The target is the bacterial UPF0235 protein A2359_04885, or possibly one domain of it.

Target sequence: MRIYVRVTPRAGKNEVLKISEGEYKVKVTAPPERGRANEKVIELLACHFEVPKSLVKIIAGKTARVKIIDVG

Starting nanobody, numbered sequentially rather than by an antibody scheme: QVQLVESGGGLVQAGGSLRLSCAASGRLYLIELMGWFRQAPGKEREFVAVVDTRSGEPDYAHSVKGRFTISRDNAKNTVYLQMNSLKPEDTAVYYCAVILDSEDNNVSVYWGQGTQVTVSS

Structure prediction before any mutation:
């Protein structure tokens, strides 16, 4: 399954919001540096979709505000 | 709003090459990622390649890495997909795509109309 995610780092809370089918907004409290925000995004999405973290992969946009992510 | 115009598809023999292009117009400042997806008959639309419009960093699907090259003309907000060493498995409709960071901080995906690529053996 492929999803498109807009990420806000240094947010006030961790949150996963579905915008529409396949389109998500993710807020993380983690900072963006050293891949910390991306690690938390993977963790939150794994929990949201009830899959292991190893099945959540950022396939594009690792340094962008929007990401293409494969789940499963 | 963003409008996409694709070109460059066609029929080619295995081992051949094609170059696709996609020009974007409209609210270009919203575009974060731009690139290509494809859909073969009876299959799901799959990721092929994108480029980050700020950094220029490309990402490729494993199946096309080393054979396809995505590039971008910064001045014209146009992306190109150079497809070399084409295989019959590359036969699909190729869709230009843009992934936007909208004004409401929402993600949106806009699709082109698609261009047919057919690779004969």

All structures and effects on binding described here are computed predictions, not measurements.

The first trial makes four binder edits: valine in place of Leu33, serine in place of Asp52, tyrosine in place of Asp59 and threonine in place of Ile99. On the target, Leu33 packs against Gly61, Val66 and Ile68, Asp52 grazes Thr63 and Ala64, Asp59 rests on Ala60, and Ile99 lies against Tyr4 and Val66. The set is predicted to weaken binding greatly, and the starting design remains the running best. No reliable binding arrangement emerges. Shrinking two hydrophobic contact residues may be responsible, but the edits cannot be separated.

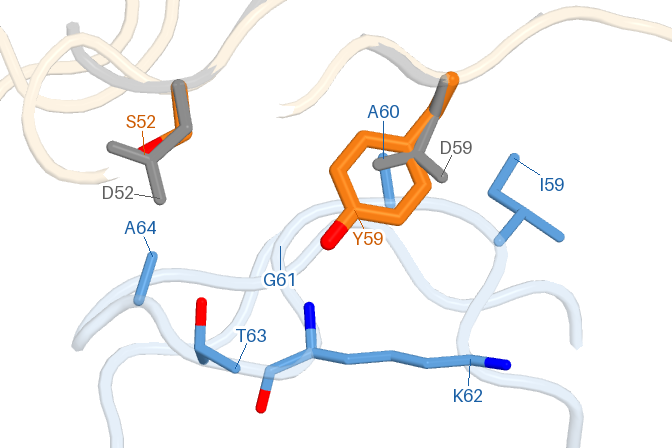
Tyr59 and Ser52 are overlaid on the earlier pose near target residues Ile59 to Ala64, with old side chains gray, new ones orange and the target blue. These views use one predicted model apiece and draw its polar contacts as dashes; some don't hold up in repeat predictions, and the text doesn't count them.

Trial 2 puts valine in place of the binder's Leu100, a CDR3 residue that only brushes target Val66. This is expected to hurt and is not kept. Val100 makes no lasting contact. Binder Val107 gains a backbone hydrogen bond to target Glu23, but binder Leu33 and Asn105 stop packing on target Val66 and Arg6, respectively, suggesting an indirect effect through loop shape.

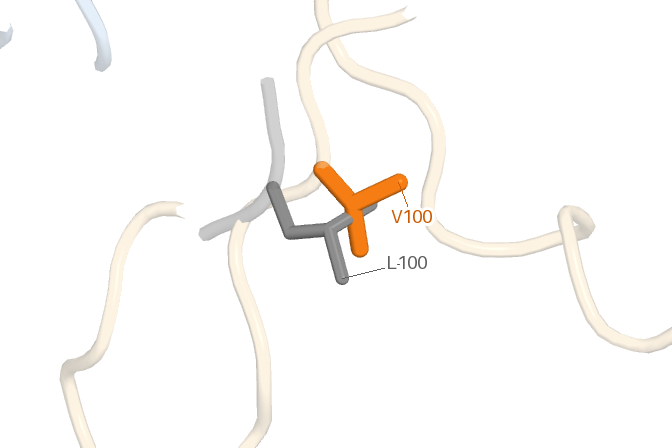
Valine replaces Leu100, with no target residue close enough to draw.

Trial 3 gives the binder tryptophan in place of Glu32, glutamine in place of Val50, methionine in place of Ile99 and histidine in place of Val107. Glu32 forms a salt bridge with the target's Arg65, Val50 lightly touches its Ala60 and Ile68, and Ile99 and Val107 pack on its Tyr4 and Val66, with Val107 also reaching Glu23. The modelled interface deteriorates sharply, and the edits are dropped. The variant has no dependable pose, perhaps because larger or more polar side chains crowd a hydrophobic surface.

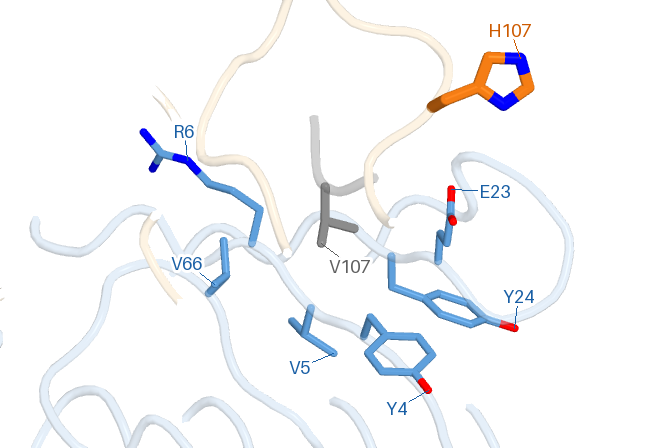
His107 is overlaid on the earlier pose beside target Tyr4, Arg6, Glu23 and Val66.

Trial 4 tries threonine in place of binder Asp101, in CDR3, which packs on target Arg6 and forms salt bridges with Arg6 and Arg65. The edit is predicted to be deleterious, so aspartate stays. Thr101 still packs on Arg6 and hydrogen bonds to it, but both salt bridges go, as does some packing elsewhere. A neutral hydroxyl is probably a poor substitute for a negative charge beside these arginines.

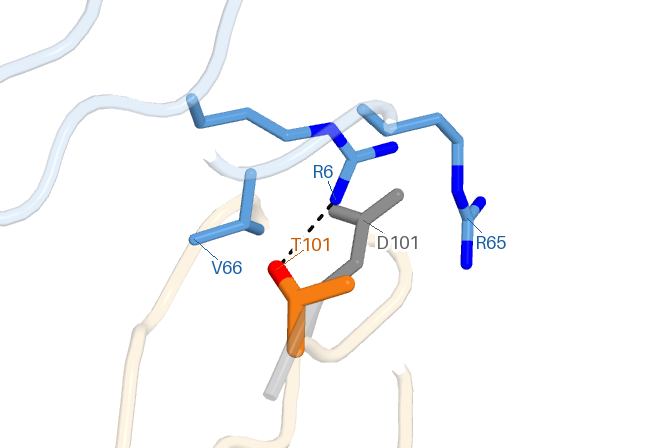
Threonine replaces Asp101 near target Arg6, Arg65 and Val66.

In trial 5, the binder takes leucine in place of Ile99, the CDR3 residue lying against target Tyr4 and Val66. This is predicted to strengthen binding and becomes the running best. Leu99 keeps both contacts and adds target Ile68. Leucine branches farther from the backbone than isoleucine, which likely lets the same bulk cover more of these hydrophobic strand residues.

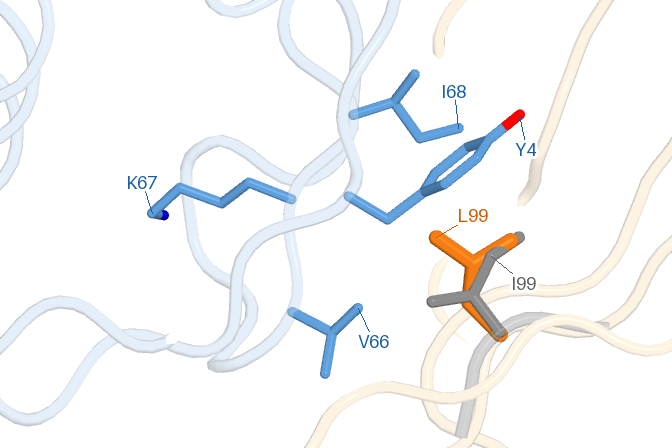
Leucine replaces Ile99 beside target Tyr4, Val66 and Ile68.

Trial 6 places serine in place of binder Val107, which now packs on the target's Tyr4, Val5, Glu23 and Val66. It is expected to hurt badly and is discarded. Ser107 makes only a hydrogen bond to Glu23. The binder gains contacts along the target's Thr63 to Arg65 loop, while its Leu33, Phe37 and Leu99 lose target Ile68, Arg2 and Tyr4, respectively. Valine's nonpolar packing appears to hold the whole binder in position.

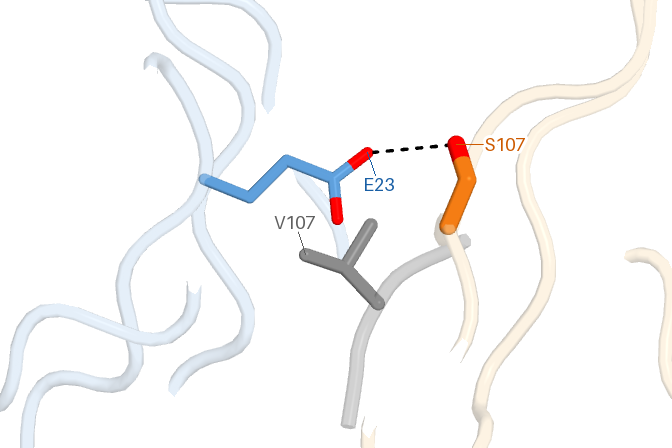
Serine replaces Val107 near target Glu23, with the old binder overlaid on the new pose.

Trial 7 combines valine in place of Leu100 with threonine in place of Ser102, both in the binder's CDR3. Leu100 grazes target Val66, and Ser102 has no regular partner. The modelled interface improves, and both edits join the running best. Neither residue gains a contact, but binder Asn105 adds a backbone hydrogen bond to target Lys25, and binder Val107 reaches target Arg6. The loop may be settling differently. Since Val100 alone was unfavorable in trial 2, its effect seems to depend on Thr102, Leu99 or both.

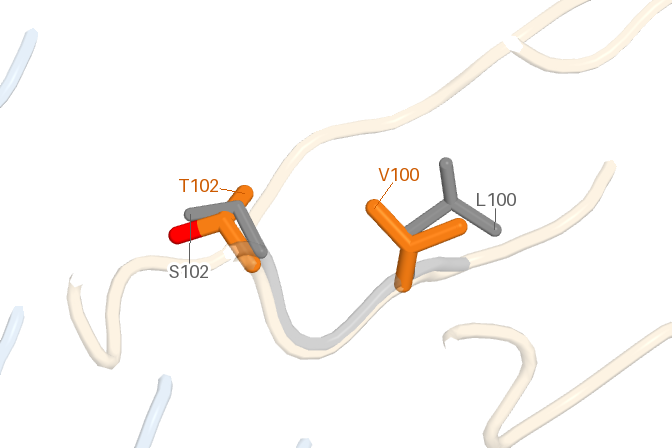
Val100 and Thr102 are shown, with no target residue near enough to draw.

Trial 8 introduces glutamate in place of binder Leu33, the CDR1 residue covering target Gly61, Val66 and Ile68. Binding is predicted to weaken severely, and leucine is retained. The model finds no convincing placement for this variant. A carboxylate against this nonpolar patch would probably give up water without finding a compensating partner.

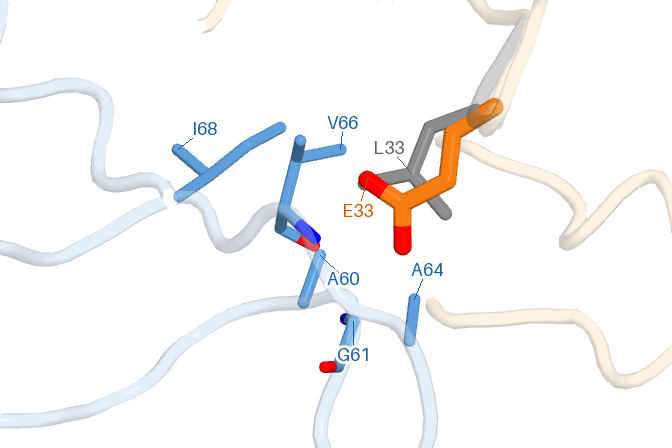
Glu33 is overlaid on the earlier pose near target Gly61, Val66 and Ile68.

Trial 9 edits the binder's CDR2, with serine in place of Asp52 and lysine in place of Arg54. Asp52 skims target Thr63 and Ala64, while Arg54 sits near the like-charged target Arg65. The pair is predicted to be neutral, leaving the running best unchanged. Neither new residue holds a contact, so these positions seem peripheral.

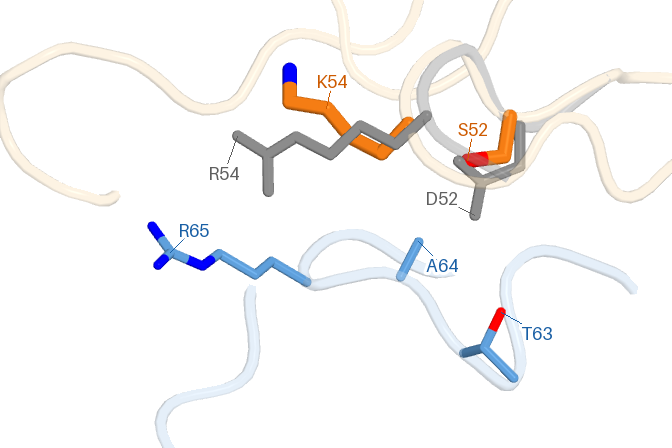
Ser52 and Lys54 are shown near target Thr63, Ala64 and Arg65.

Trial 10 uses tryptophan in place of both Leu33 and Ser55 of the binder. Leu33 sits on target Gly61, Val66 and Ile68, and Ser55 just reaches target Thr63. The edits are predicted to be strongly deleterious and are set aside. No trustworthy pose results. Tryptophan may be too large for leucine's space, although Trp55 could also contribute.

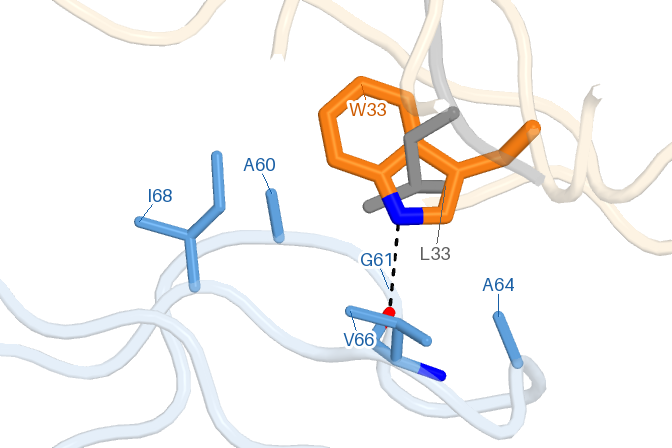
Tryptophan replaces Leu33 near target Gly61, Val66 and Ile68.

Trial 11 gives the binder threonine in place of Leu28, aspartate in place of Tyr29, glutamine in place of Asn105 and lysine in place of Ser108. The first two, in CDR1, make no sustained contact. Asn105 packs on and hydrogen bonds to target Arg6 and has a backbone hydrogen bond to target Lys25, while Ser108 brushes target Glu23. Together they are expected to help, and all four enter the running best. Gln105 keeps the packing and backbone bond but loses the hydrogen bond to Arg6. Lys108 still only brushes Glu23, and Thr28 and Asp29 remain unengaged. The contacts do not explain the gain.

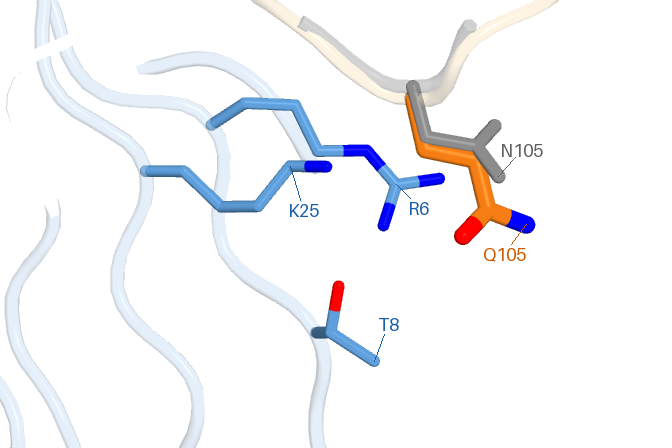
Glutamine replaces Asn105 near target Arg6, Thr8 and Lys25.

Trial 12 pairs tryptophan in place of binder Met34 with aspartate in place of binder Glu103, neither of which engages the target. The modelled interface is essentially unchanged, and the edits are not adopted. The replacements also make no stable contact, which probably accounts for the tolerance.

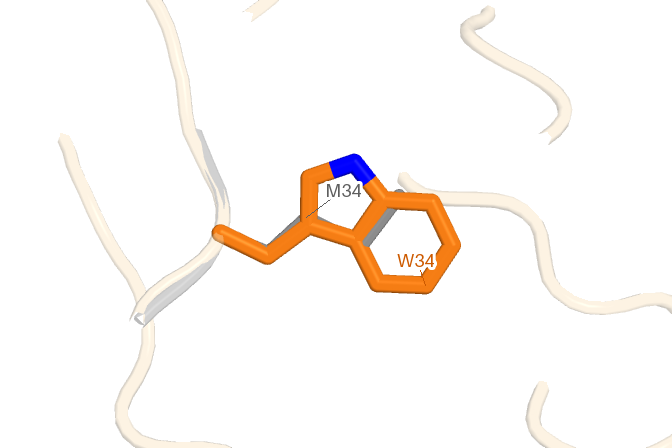
Tryptophan replaces Met34, with no target residue within drawing range.

Trial 13 again has tryptophan in place of binder Met34, now with serine in place of Asp52, which lightly touches target Thr63 and Ala64. This is expected to make little difference, so the running best stands. Neither new residue engages the target. Binder Val50 loses its packing on target Ile68, apparently a dispensable contact.

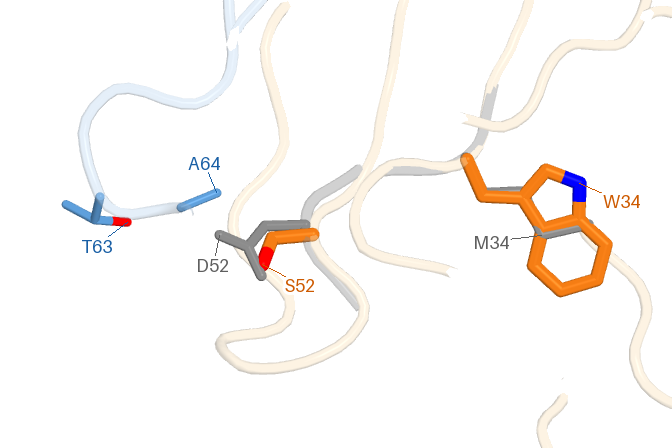
Ser52 and Trp34 are shown with target Thr63 and Ala64.

Trial 14 puts tyrosine in place of binder Asp101 and leucine in place of binder Val107. Asp101 forms a salt bridge with target Arg6, and Val107 packs on target Tyr4, Val5, Arg6, Glu23 and Val66. The pair is predicted to weaken binding substantially and is not carried forward. Tyr101 packs on Arg6 and hydrogen bonds to target Lys25, but the salt bridge is gone. Leu107 loses Val5 and Arg6, though it adds a backbone hydrogen bond to Glu23. Binder Phe37 leaves target Arg2 and Tyr4 as CDR2 gains contacts, suggesting that lost charge, added bulk or both shift the binder.

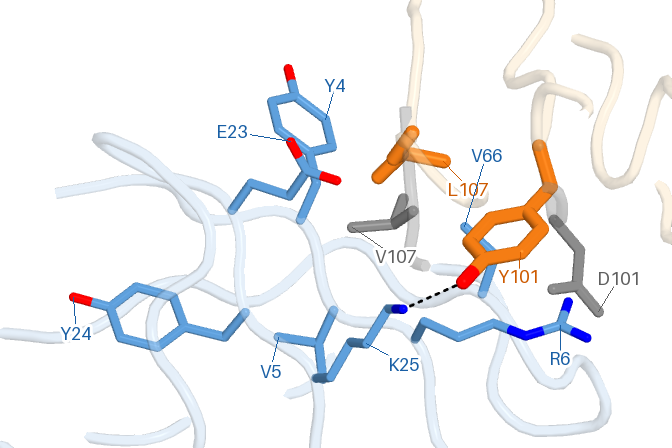
Leu107 and Tyr101 are shown among target Tyr4, Arg6, Glu23, Lys25 and Val66.

Trial 15 has phenylalanine in place of binder Glu57, which hydrogen bonds to target Thr63 from CDR2, and isoleucine in place of the closely packed Val107. The modelled interface deteriorates markedly, and neither edit is kept. Phe57 makes no steady contact, whereas Ile107 touches the same target residues as valine. The lost hydrogen bond or strain from the extra carbon could be the cause.

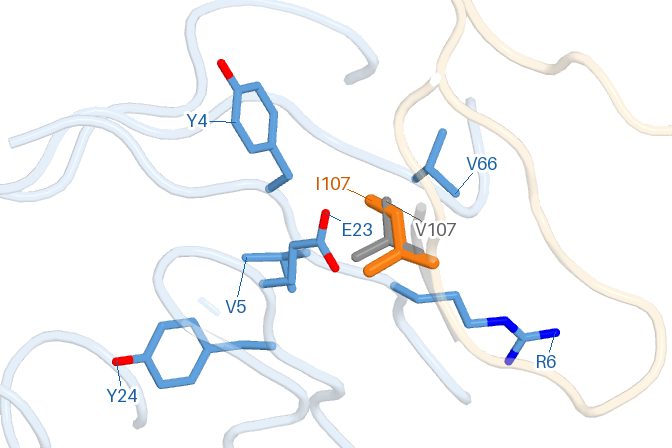
Isoleucine replaces Val107 among target Tyr4, Val5, Arg6, Glu23 and Val66.

Trial 16 tries isoleucine in place of binder Leu30, which has no target partner, and serine in place of Asp52, at the edge of target Thr63 and Ala64. The predicted effect is neutral, and the running best holds. Neither replacement makes a lasting contact. Binder Leu33 loses target Ile68 and binder Val107 loses target Arg6, so those individual contacts may have some slack.

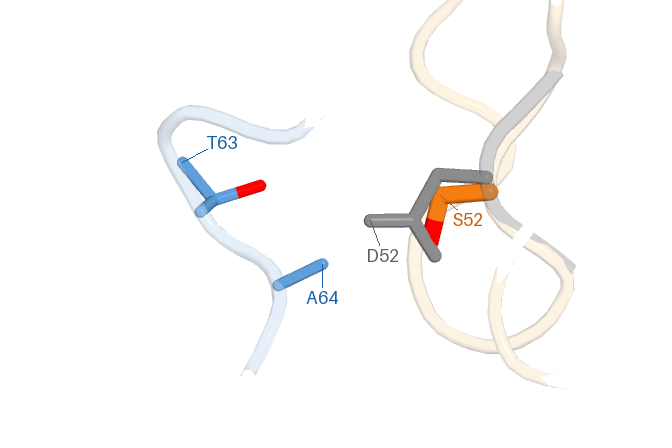
Serine replaces Asp52 near target Thr63 and Ala64.

Trial 17 introduces arginine in place of binder Glu32, now packed on target Val66, and serine in place of binder Asp101, the partner of target Arg6. These edits are expected to hurt considerably and are rejected. No credible pose is found. Removing two negative charges and adding a positive one near target Arg6 and Arg65 plausibly turns attraction into repulsion.

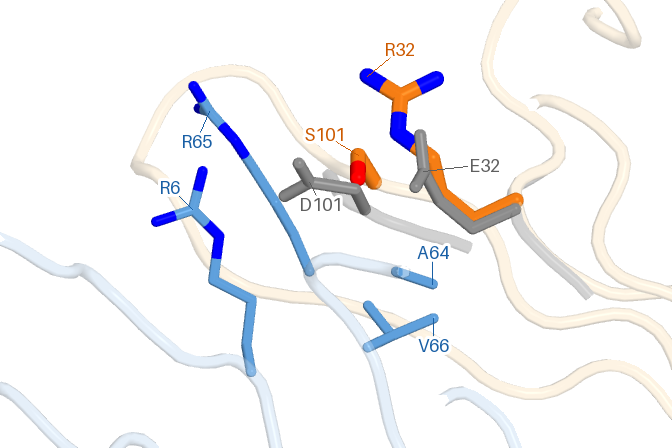
Ser101 and Arg32 are overlaid on the earlier pose near target Arg6, Arg65 and Val66.

Trial 18 puts isoleucine in place of binder Leu99, which covers target Tyr4, Val66 and Ile68, and histidine in place of binder Asn106, which packs on target Ile19 and hydrogen bonds to Lys25. The combination is predicted to be highly deleterious and is dropped. Ile99 loses Tyr4, and His106 trades its partners for target Glu23. Despite some new contacts, the binder's framework residues Phe37 and Phe47 lose target Tyr4 and Ile68, respectively. This fits the preference for leucine in trial 5, but histidine may share the blame.

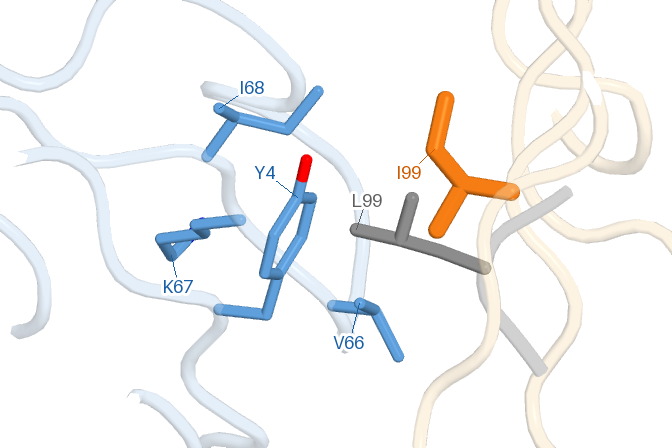
Isoleucine replaces Leu99 beside target Tyr4, Val66 and Ile68.

The overall best is the trial 11 design, carrying Thr28, Asp29, Leu99, Val100, Thr102, Gln105 and Lys108. It has a confidently modelled interface and is predicted to bind much better than the start.

Final sequence: QVQLVESGGGLVQAGGSLRLSCAASGRTDLIELMGWFRQAPGKEREFVAVVDTRSGEPDYAHSVKGRFTISRDNAKNTVYLQMNSLKPEDTAVYYCAVLVDTEDQNVKVYWGQGTQVTVSS

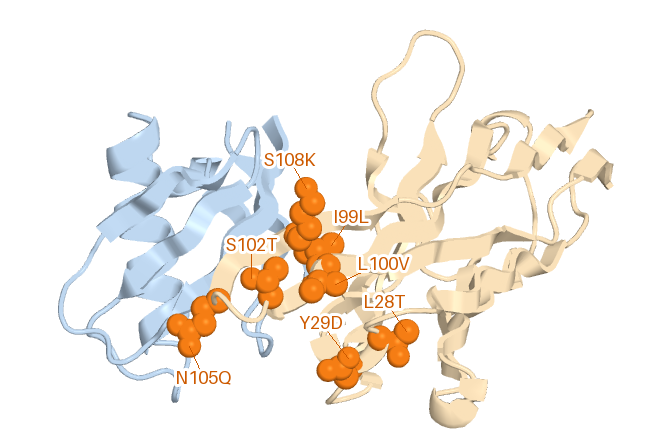
The final complex shows the target in pale blue and the binder in pale orange, with side chains that differ from the start as orange spheres.

The predictions favor well-fitted hydrophobic cover for the target's Tyr4, Val66 and Ile68. In the binder, that means leucine at 33 and 99 and valine at 107, supported by Phe37, Phe47 and Val109. They also favor aspartate at binder position 101, opposite target Arg6. The best model adds hydrogen bonds from binder residues 104 to 106 to target Lys25, from binder Glu57 to target Thr63, and from binder Arg45 to target Arg2, though no trial isolates their value. Binder positions 30, 34, 52, 54 and 103 tolerate the replacements tried, without predicted gain.

The clearest things to avoid are a negative charge at binder position 33, a small polar residue at 107 and loss of the charge at 101. Extra bulk at 33 or 107 and a positive charge at 32 also look unfavorable, although they were tested only alongside other edits.